Student: The target is a ParB family protein from Nostocaceae, with this sequence: MALATLSSKTLKISEQEAARERITATEQVLKENLTVPETRDLIKNIKARYLIQESSESKEIKAVLQKVSSGLSEATLANASREQLQSLQAILVQKLDEISKLIG

The starting minibinder is: SSEEEELEELKEIAEEIIEILEELGLEEIAEIVREAAEEIGNGSSVETVKIVLYIILIRLIAALRRREEEENN

Folding the sequences together gives this model.
Amino acid sequence: MALATLSSKTLKISEQEAARERITATEQVLKENLTVPETRDLIKNIKARYLIQESSESKEIKAVLQKVSSGLSEATLANASREQLQSLQAILVQKLDEISKLIG
Amino acid sequence: SSEEEELEELKEIAEEIIEILEELGLEEIAEIVREAAEEIGNGSSVETVKIVLYIILIRLIAALRRREEEENN
């Protein structure tokens, strides 16, 4: 389980804040009975929040993300089959892993 | 060289994301990704491009997983 990667060194925050994030994430996993992939997504999303705060271009990043969020909420993924969704997810996860290595 | 290799890899990743977005009919989001890819060559921070693409992937994967759950219902 990757909850231990929510550390003060990884997130570049205080130990107290990191511990709070670990506790909050653990509570969410238990309350919502998250699967392993869902837990990994939760942890990646938490880490991404701190990447945004660390960036000197945080305003630009937030603006792009607002456009993406608006687009996704308005989108209809109609006619996508379960098999297509699973295949596309696998490709996107592979690309996510590739970028994760570039971030370090 | 290392930065140039990273920019090429990011550009390739962006192109694949764009293809998937267009296949899903998400043209507005594909345009956002296309603009990010163009800025790689125009001197935008490599770190900014990495963060933008990383988060777009997280959000897109989450959206596809939610749509898959709806198909089960």
């Amino acid at each position: 389980m990757a909850l231990a990667t929510l550390s003060s060194k990884t997130l570049k925050i205080s130990e107290q804040e990191a511990a709070r994030e670990r506790i909050t994430a653990t509570e969410q996993v238990l309350k919502e009975n998250l699967t392993v992939p869902e837990t990994r997504d939760l942890i990646k999303n938490i880490k991404a929040r701190y990447l945004i705060q660390e960036s000197s271009e945080s305003k630009e990043i937030k603006a792009v993300l607002q456009k993406v969020s608006s687009g996704l909420s308005e989108a209809t993924l109609a006619n996508a089959s379960r098999e297509q969704l699973q295949s596309l997810q696998a490709i996107l996860v592979q690309k996510l892993d590739e970028i994760s290595k570039l971030i370090g | 060289s290392s930065e140039e290799e990273e920019l090429e890899e990011l550009k390739e990743i962006a192109e694949e994301i764009i293809e998937i977005l267009e296949e899903l009919g998400l043209e507005e989001i594909a345009e956002i990704v296309r603009e990010a890819a163009e800025e790689i060559g125009n001197g935008s921070s490599v770190e900014t491009v990495k963060i933008v693409l990383y988060i777009i992937l997280i959000r897109l994967i989450a959206a596809l997983r939610r749509r898959e759950e709806e198909e089960n219902n």

Tutor: All structures and binding effects here are predictions; none come from measurements.

Student: How do arginine in place of binder Glu6 and leucine in place of Ile51 affect recognition of the target?

Tutor: Predicted recognition suffers greatly. Arg6 still touches target Leu102, while Leu51 trades target Ile61 for Ala48. These modest changes don't explain so large a drop.

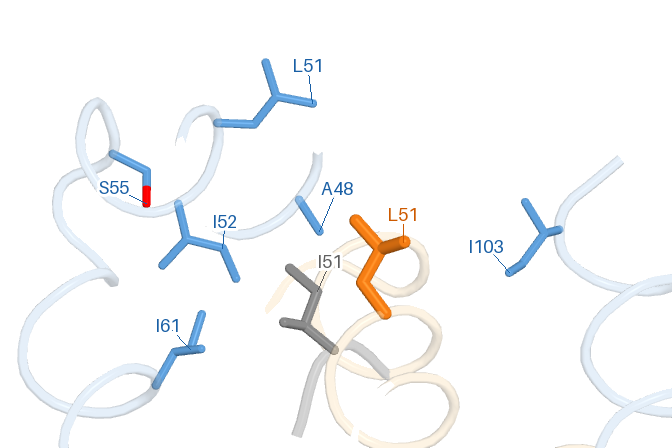
Leucine in place of Ile51 near target Ala48 and Ile61, with the old side chain gray, the new orange and target residues blue. Only one of the repeated predictions is pictured each time, with dashes for its possible hydrogen bonds; the discussion ignores those that don't recur across predictions.

Student: Do arginine in place of Tyr54 and aspartate in place of Leu60 compromise binding relative to the current lead, still the starting design?

Tutor: Yes, severely, by prediction. Tyr54 lies against target Leu51, Leu96, Ile99, Ser100 and Ile103, and binder Leu60 against target Leu92. The mutant cannot be placed reliably, plausibly because burying charges against this greasy surface is costly.

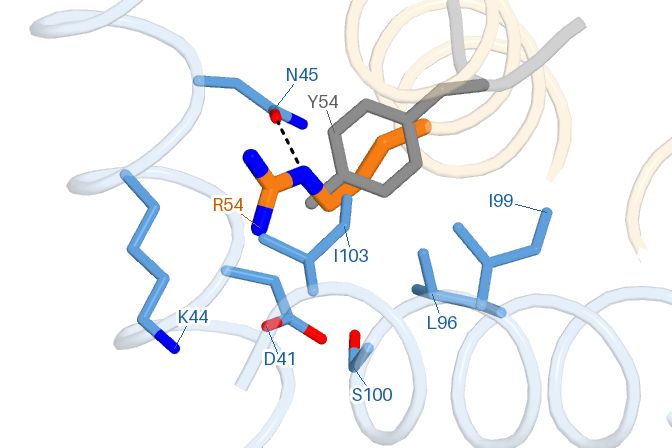
Arginine in place of Tyr54, with target Leu96, Ile99 and Ile103.

Student: Weaker or stronger: the binder with arginine in place of Ile51 and valine in place of both Ile55 and Leu64?

Tutor: Weaker, as modelled. Arg51 leaves target Ile61 for Ile52, and Val55 keeps target Leu65 but loses Ala48 and Ile52. Val64 adds target Leu77 and Leu85 to Leu88 and Gln89. Arginine may suit its nonpolar surroundings poorly, but its effect isn't isolated.

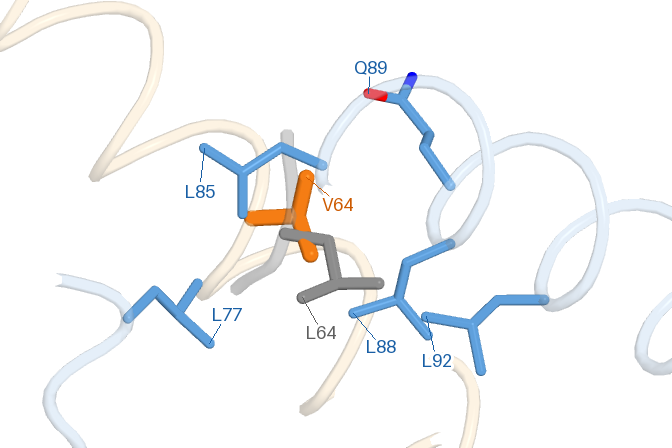
Valine in place of Leu64, with target Leu77, Leu85, Leu88 and Gln89.

Student: Would aspartate in place of Glu16, threonine in place of Ile20 and serine in place of Lys50 make this binder worse or better?

Tutor: Worse, by prediction. Asp16 keeps the salt bridge to target Lys95 but not the packing. Ile20 rests on target Leu88, Ile91 and Leu92, whereas threonine only grazes the first two. Ser50 still meets target Ile103 but loses lysine's hydrogen bond to the Leu102 backbone. All three probably lack reach.

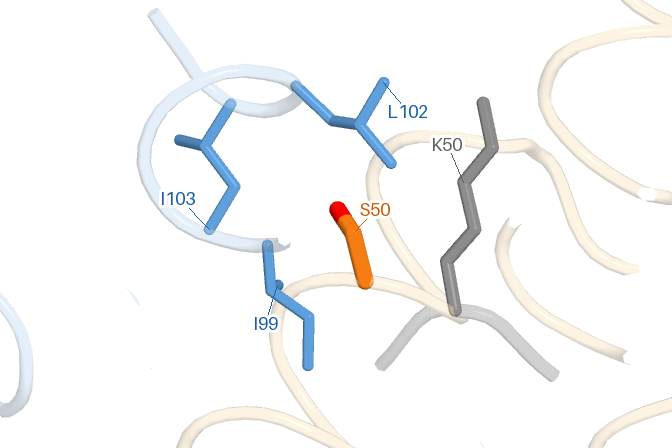
Serine in place of Lys50, with target Ile99, Leu102 and Ile103.

Student: True or false: proline in place of binder Glu16, with glutamine in place of both Ile29 and Arg67, would favor binding.

Tutor: False; predicted binding is strongly disfavored. In the current lead, Glu16 pairs with target Lys95, Ile29 touches target Gly71 and Leu72, and Arg67 hydrogen-bonds to target Leu77's backbone. The mutant has no dependable bound arrangement. Proline may disrupt the first helix, though either glutamine could contribute.

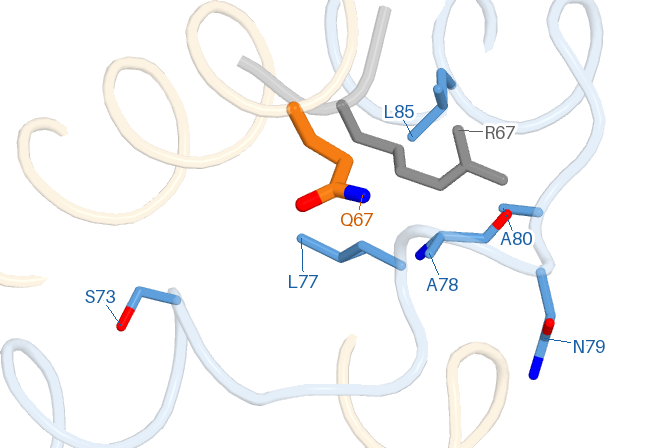
Glutamine in place of Arg67, with target Leu77 and Leu85.

Student: Does the binder tolerate glutamate in place of Ile29, asparagine in place of Thr48 and isoleucine in place of Tyr54 without losing affinity?

Tutor: No, predicted affinity falls. The binder shifts, and position 29 moves from target Gly71 and Leu72 to Leu72, Ala75 and Leu77, probably poor company for a charge. Asn48 preserves the hydrogen bond to target Glu57, while Ile54 loses target Leu51 and Ser100.

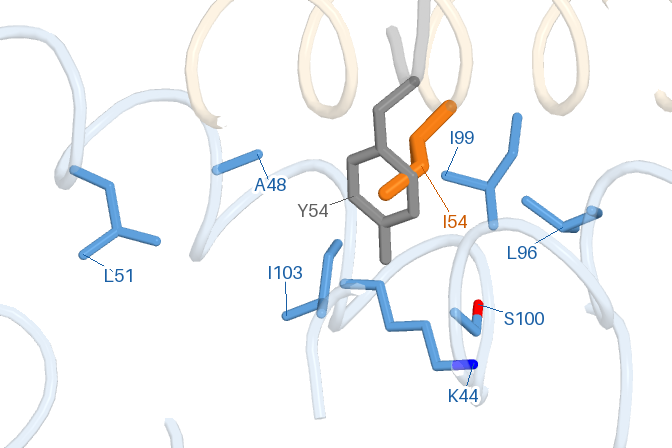
Isoleucine in place of Tyr54, with target Leu51, Leu96, Ile99 and Ser100.

Student: What do glutamine in place of binder Ile55 and methionine in place of Arg59 do to recognition?

Tutor: Predicted recognition improves, making this mutant the current lead. Met59 exchanges arginine's hydrogen bond to target Ser69 for packing against Leu65, Val68 and Ser69. Gln55 keeps only target Leu65, giving up Ala48 and Ile52. Flexible, nonpolar methionine plausibly suits this patch, but either mutation could be responsible.

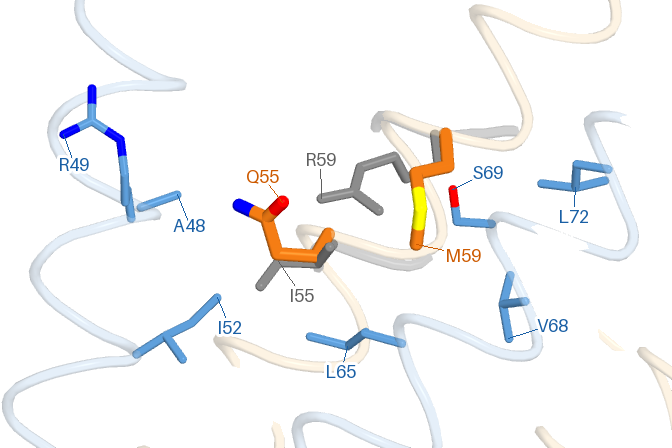
Methionine in place of Arg59 and glutamine in place of Ile55, with target Leu65, Val68 and Ser69.

Student: Do tryptophan in place of Ile29 and methionine in place of Arg67 compromise this new lead?

Tutor: Yes, modelled binding weakens. Trp29 keeps target Leu72 and gains Leu77 but loses Val68 and Gly71. Met67 loses target Leu85 and arginine's hydrogen bonds to the Thr76 and Leu77 backbone. That loop may favor a hydrogen-bond donor, which methionine's side chain lacks.

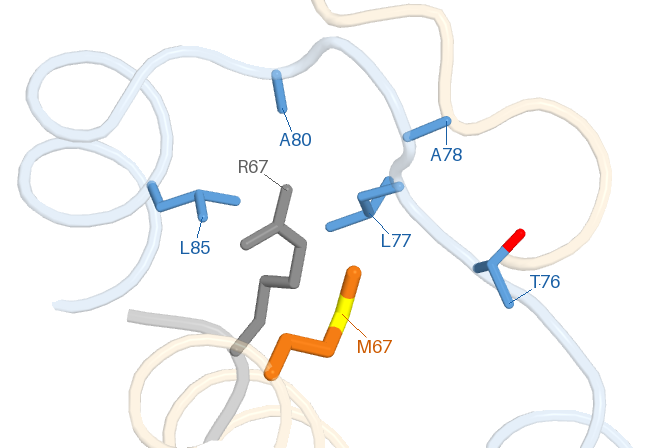
Methionine in place of Arg67, with target Thr76, Leu77 and Leu85.

Student: Weaker or stronger: the binder with aspartate in place of Glu6 and asparagine in place of Ile61?

Tutor: Weaker, as computed. Asp6 keeps target Leu102. Asn61 hydrogen-bonds to target Gln89 instead of nestling among Leu92, Val93 and Leu96, and the binder shifts. The polar bond probably cannot repay the lost hydrophobic burial.

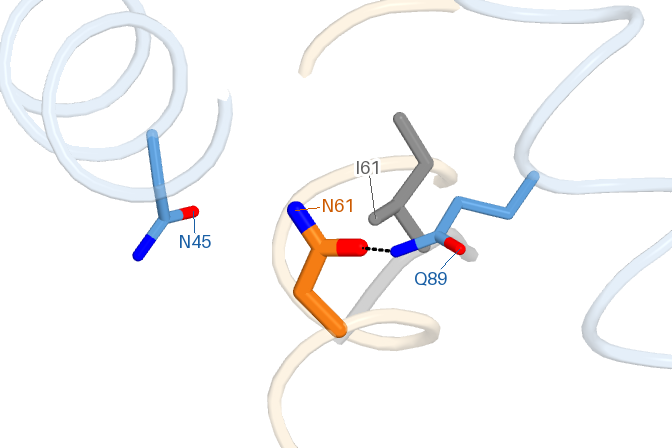
Asparagine in place of binder Ile61 near target Asn45 and Gln89, with the old binder overlaid on the new pose.

Student: Would valine in place of both Ile29 and Leu64, plus threonine in place of Val52, make the binder worse or better?

Tutor: Better, by prediction, and all three carry forward. Thr52 adds target Leu65 to Ile61. Val29 withdraws from target Val68 and Gly71, only brushing Leu72 and Ala75. Binder Val64 keeps target Leu85 and Leu88 but loses Gln89. That same valine appears in an earlier, losing mutant, so the credit stays with the combination.

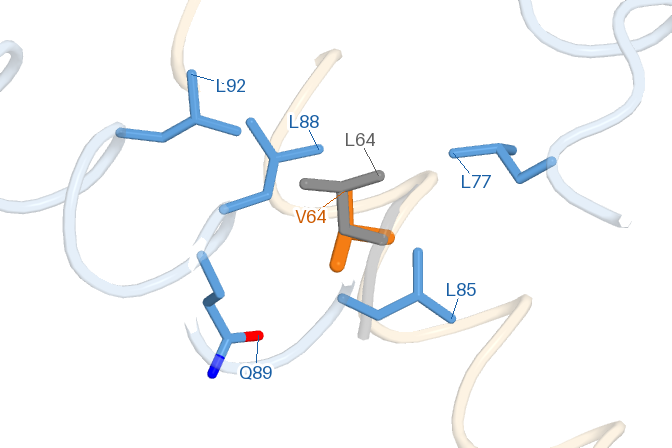
Valine in place of Leu64, with target Leu85, Leu88 and Gln89.

Student: True or false: valine in place of Leu24 and alanine in place of Glu71 would favor binding over the current lead.

Tutor: True, as modelled, and both are kept. Val24 touches target Ala80 and Gln84 rather than Gln84 and Leu88, while binder Ile20 picks up Leu88. Glu71 only skims target Arg82, and alanine makes no lasting contact. The first helix may fit better, though neither mutation is isolated.

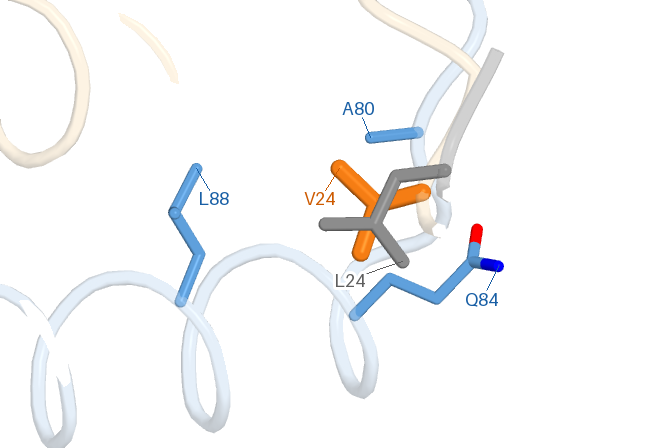
Valine in place of Leu24, with target Ala80, Gln84 and Leu88.

Student: Is isoleucine in place of both binder Leu26 and Glu68 tolerated without loss of affinity?

Tutor: No, computed affinity drops. Ile26 keeps target Leu77 but loses Ala80, while Ile68 adds target Gln86 and Gln89 to Leu85. Branching close to the backbone may fit poorly in the binder's loop at 26, and added contacts don't guarantee a gain.

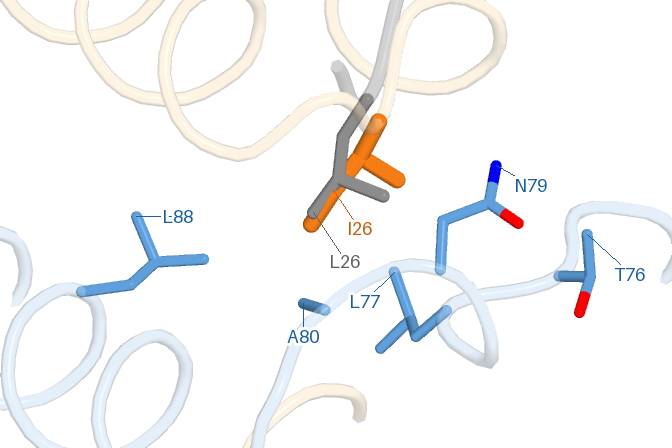
Isoleucine in place of Leu26, with target Leu77 and Ala80.

Student: How does recognition respond to tyrosine in place of binder Ile40 and valine in place of Ile58?

Tutor: It is predicted to suffer. Tyr40 loses isoleucine's contact with target Val64 and finds no steady partner. Val58 scarcely reaches target Leu96, where isoleucine sits snugly. One side chain may be too bulky, the other too short.

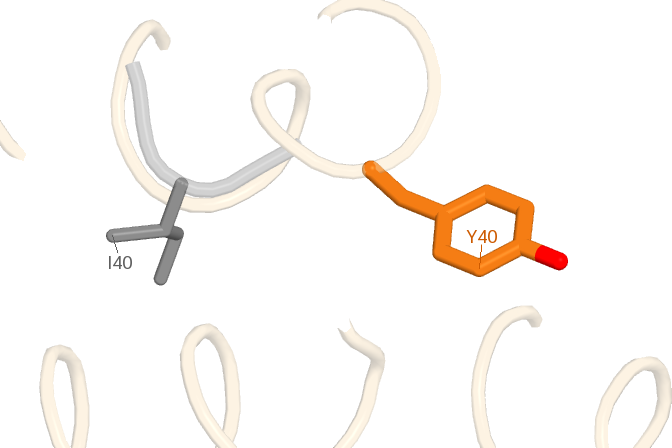
Tyrosine in place of Ile40, with the old binder overlaid on the new pose and no target residue near enough to draw.

Student: Do arginine in place of binder Glu8, valine in place of Ile17 and alanine in place of Leu21 compromise binding?

Tutor: Yes, by prediction. Position 8 has no stable target contact either way. Val17 keeps target Lys95 but loses Leu92, Ala21 loses target Leu88, and the binder shifts. Trimming these side chains probably loosens the first helix's fit.

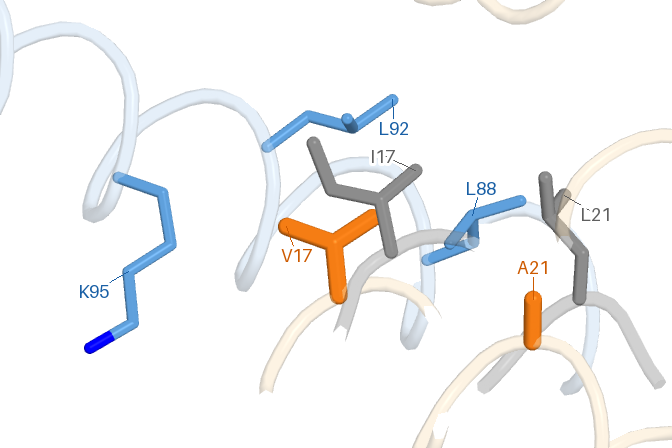
Valine in place of Ile17 and alanine in place of Leu21, with target Leu88, Leu92 and Lys95.

Student: Weaker or stronger: the binder with valine in place of Ala36 and methionine in place of Tyr54?

Tutor: Much weaker, as modelled. Position 36 grazes target Val64 either way and loses a faint contact with Val68. Met54 retains target Leu96, Ile99 and Ser100 but misses Ile103. Arginine, isoleucine and methionine at 54 all accompany losses, suggesting that the ring matters, although each comes with other mutations.

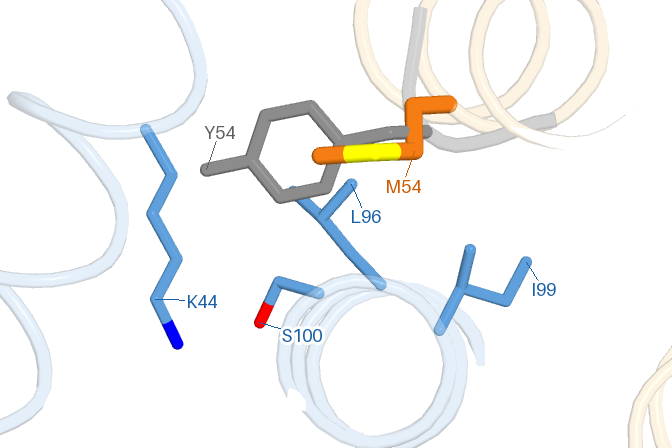
Methionine in place of Tyr54 near target Leu96, Ile99 and Ser100, with the old binder overlaid on the new pose.

Student: Would lysine in place of Glu6 and tyrosine in place of Glu39 make the binder worse or better?

Tutor: Far worse, by prediction. Position 6 swaps a light touch on target Leu102 for one on Ile103. Tyr39 keeps target Val64 but forfeits the salt bridge to Lys67. Losing that charge pair may contribute, as may reversing the charge at 6.

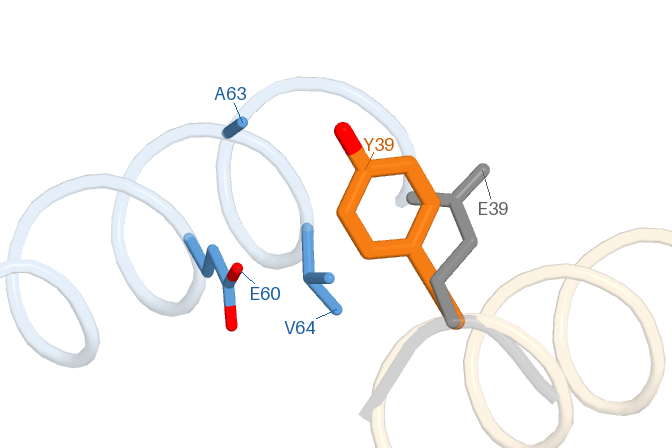
Tyrosine in place of Glu39 near target Glu60, Ala63 and Val64, with the old binder overlaid on the new pose.

Student: True or false: threonine in place of binder Ile20 and isoleucine in place of Leu26 would favor binding.

Tutor: False; they are expected to disfavor it. Thr20 holds target Ile91 but loses Leu88, and Ile26 again loses target Ala80. Both echo earlier losing mutants, pointing to reduced nonpolar packing.

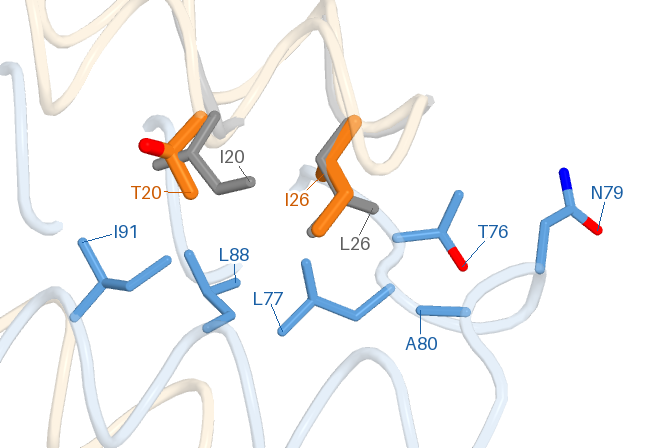
Isoleucine in place of Leu26 and threonine in place of Ile20, with target Leu77, Ala80, Leu88 and Ile91.

Student: Which design is best overall?

Tutor: The current lead, carrying Val24, Val29, Thr52, Gln55, Met59, Val64 and Ala71, is predicted to bind far better than the start: SSEEEELEELKEIAEEIIEILEEVGLEEVAEIVREAAEEIGNGSSVETVKITLYQILIMLIAAVRRREEEANN

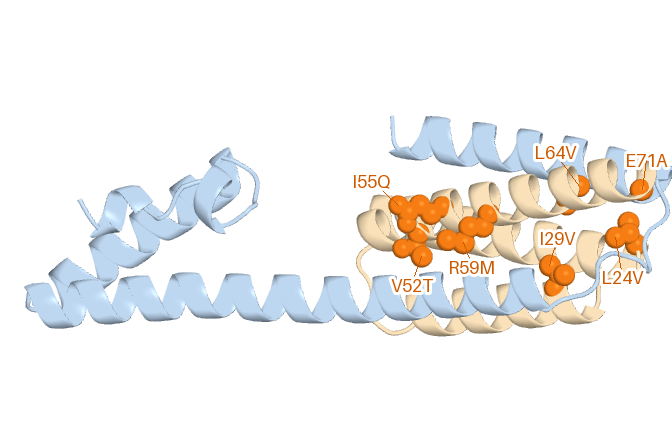
The final complex, with the target pale blue, the binder pale orange and mutated side chains as orange spheres.

Student: What does this target want from a binder?

Tutor: The predictions favor nonpolar coverage of its helices. Binder Ile17, Ile20 and Leu21 cover target Leu88, Ile91 and Leu92. The binder's aromatic Tyr54 and aliphatic Leu57, Ile58 and Ile61 follow the target from Leu92 to Ile103, while binder Met59 meets target Leu65 and Val68. In combination, compact valines suit binder positions 24, 29 and 64, threonine 52 and glutamine 55.

Around that core, they favor keeping binder Leu26 and Arg67 against the target's Leu77 loop, Glu16 and Glu39 opposite target Lys95 and Lys67, and Lys50 reaching target Leu102's backbone. Since the mutations come in groups, each preference is an inference, but the predictions argue against charging binder positions 54 and 60, removing the ring at 54, making 61 polar, shortening 17, 20, 21 or 58, and putting proline in the first helix.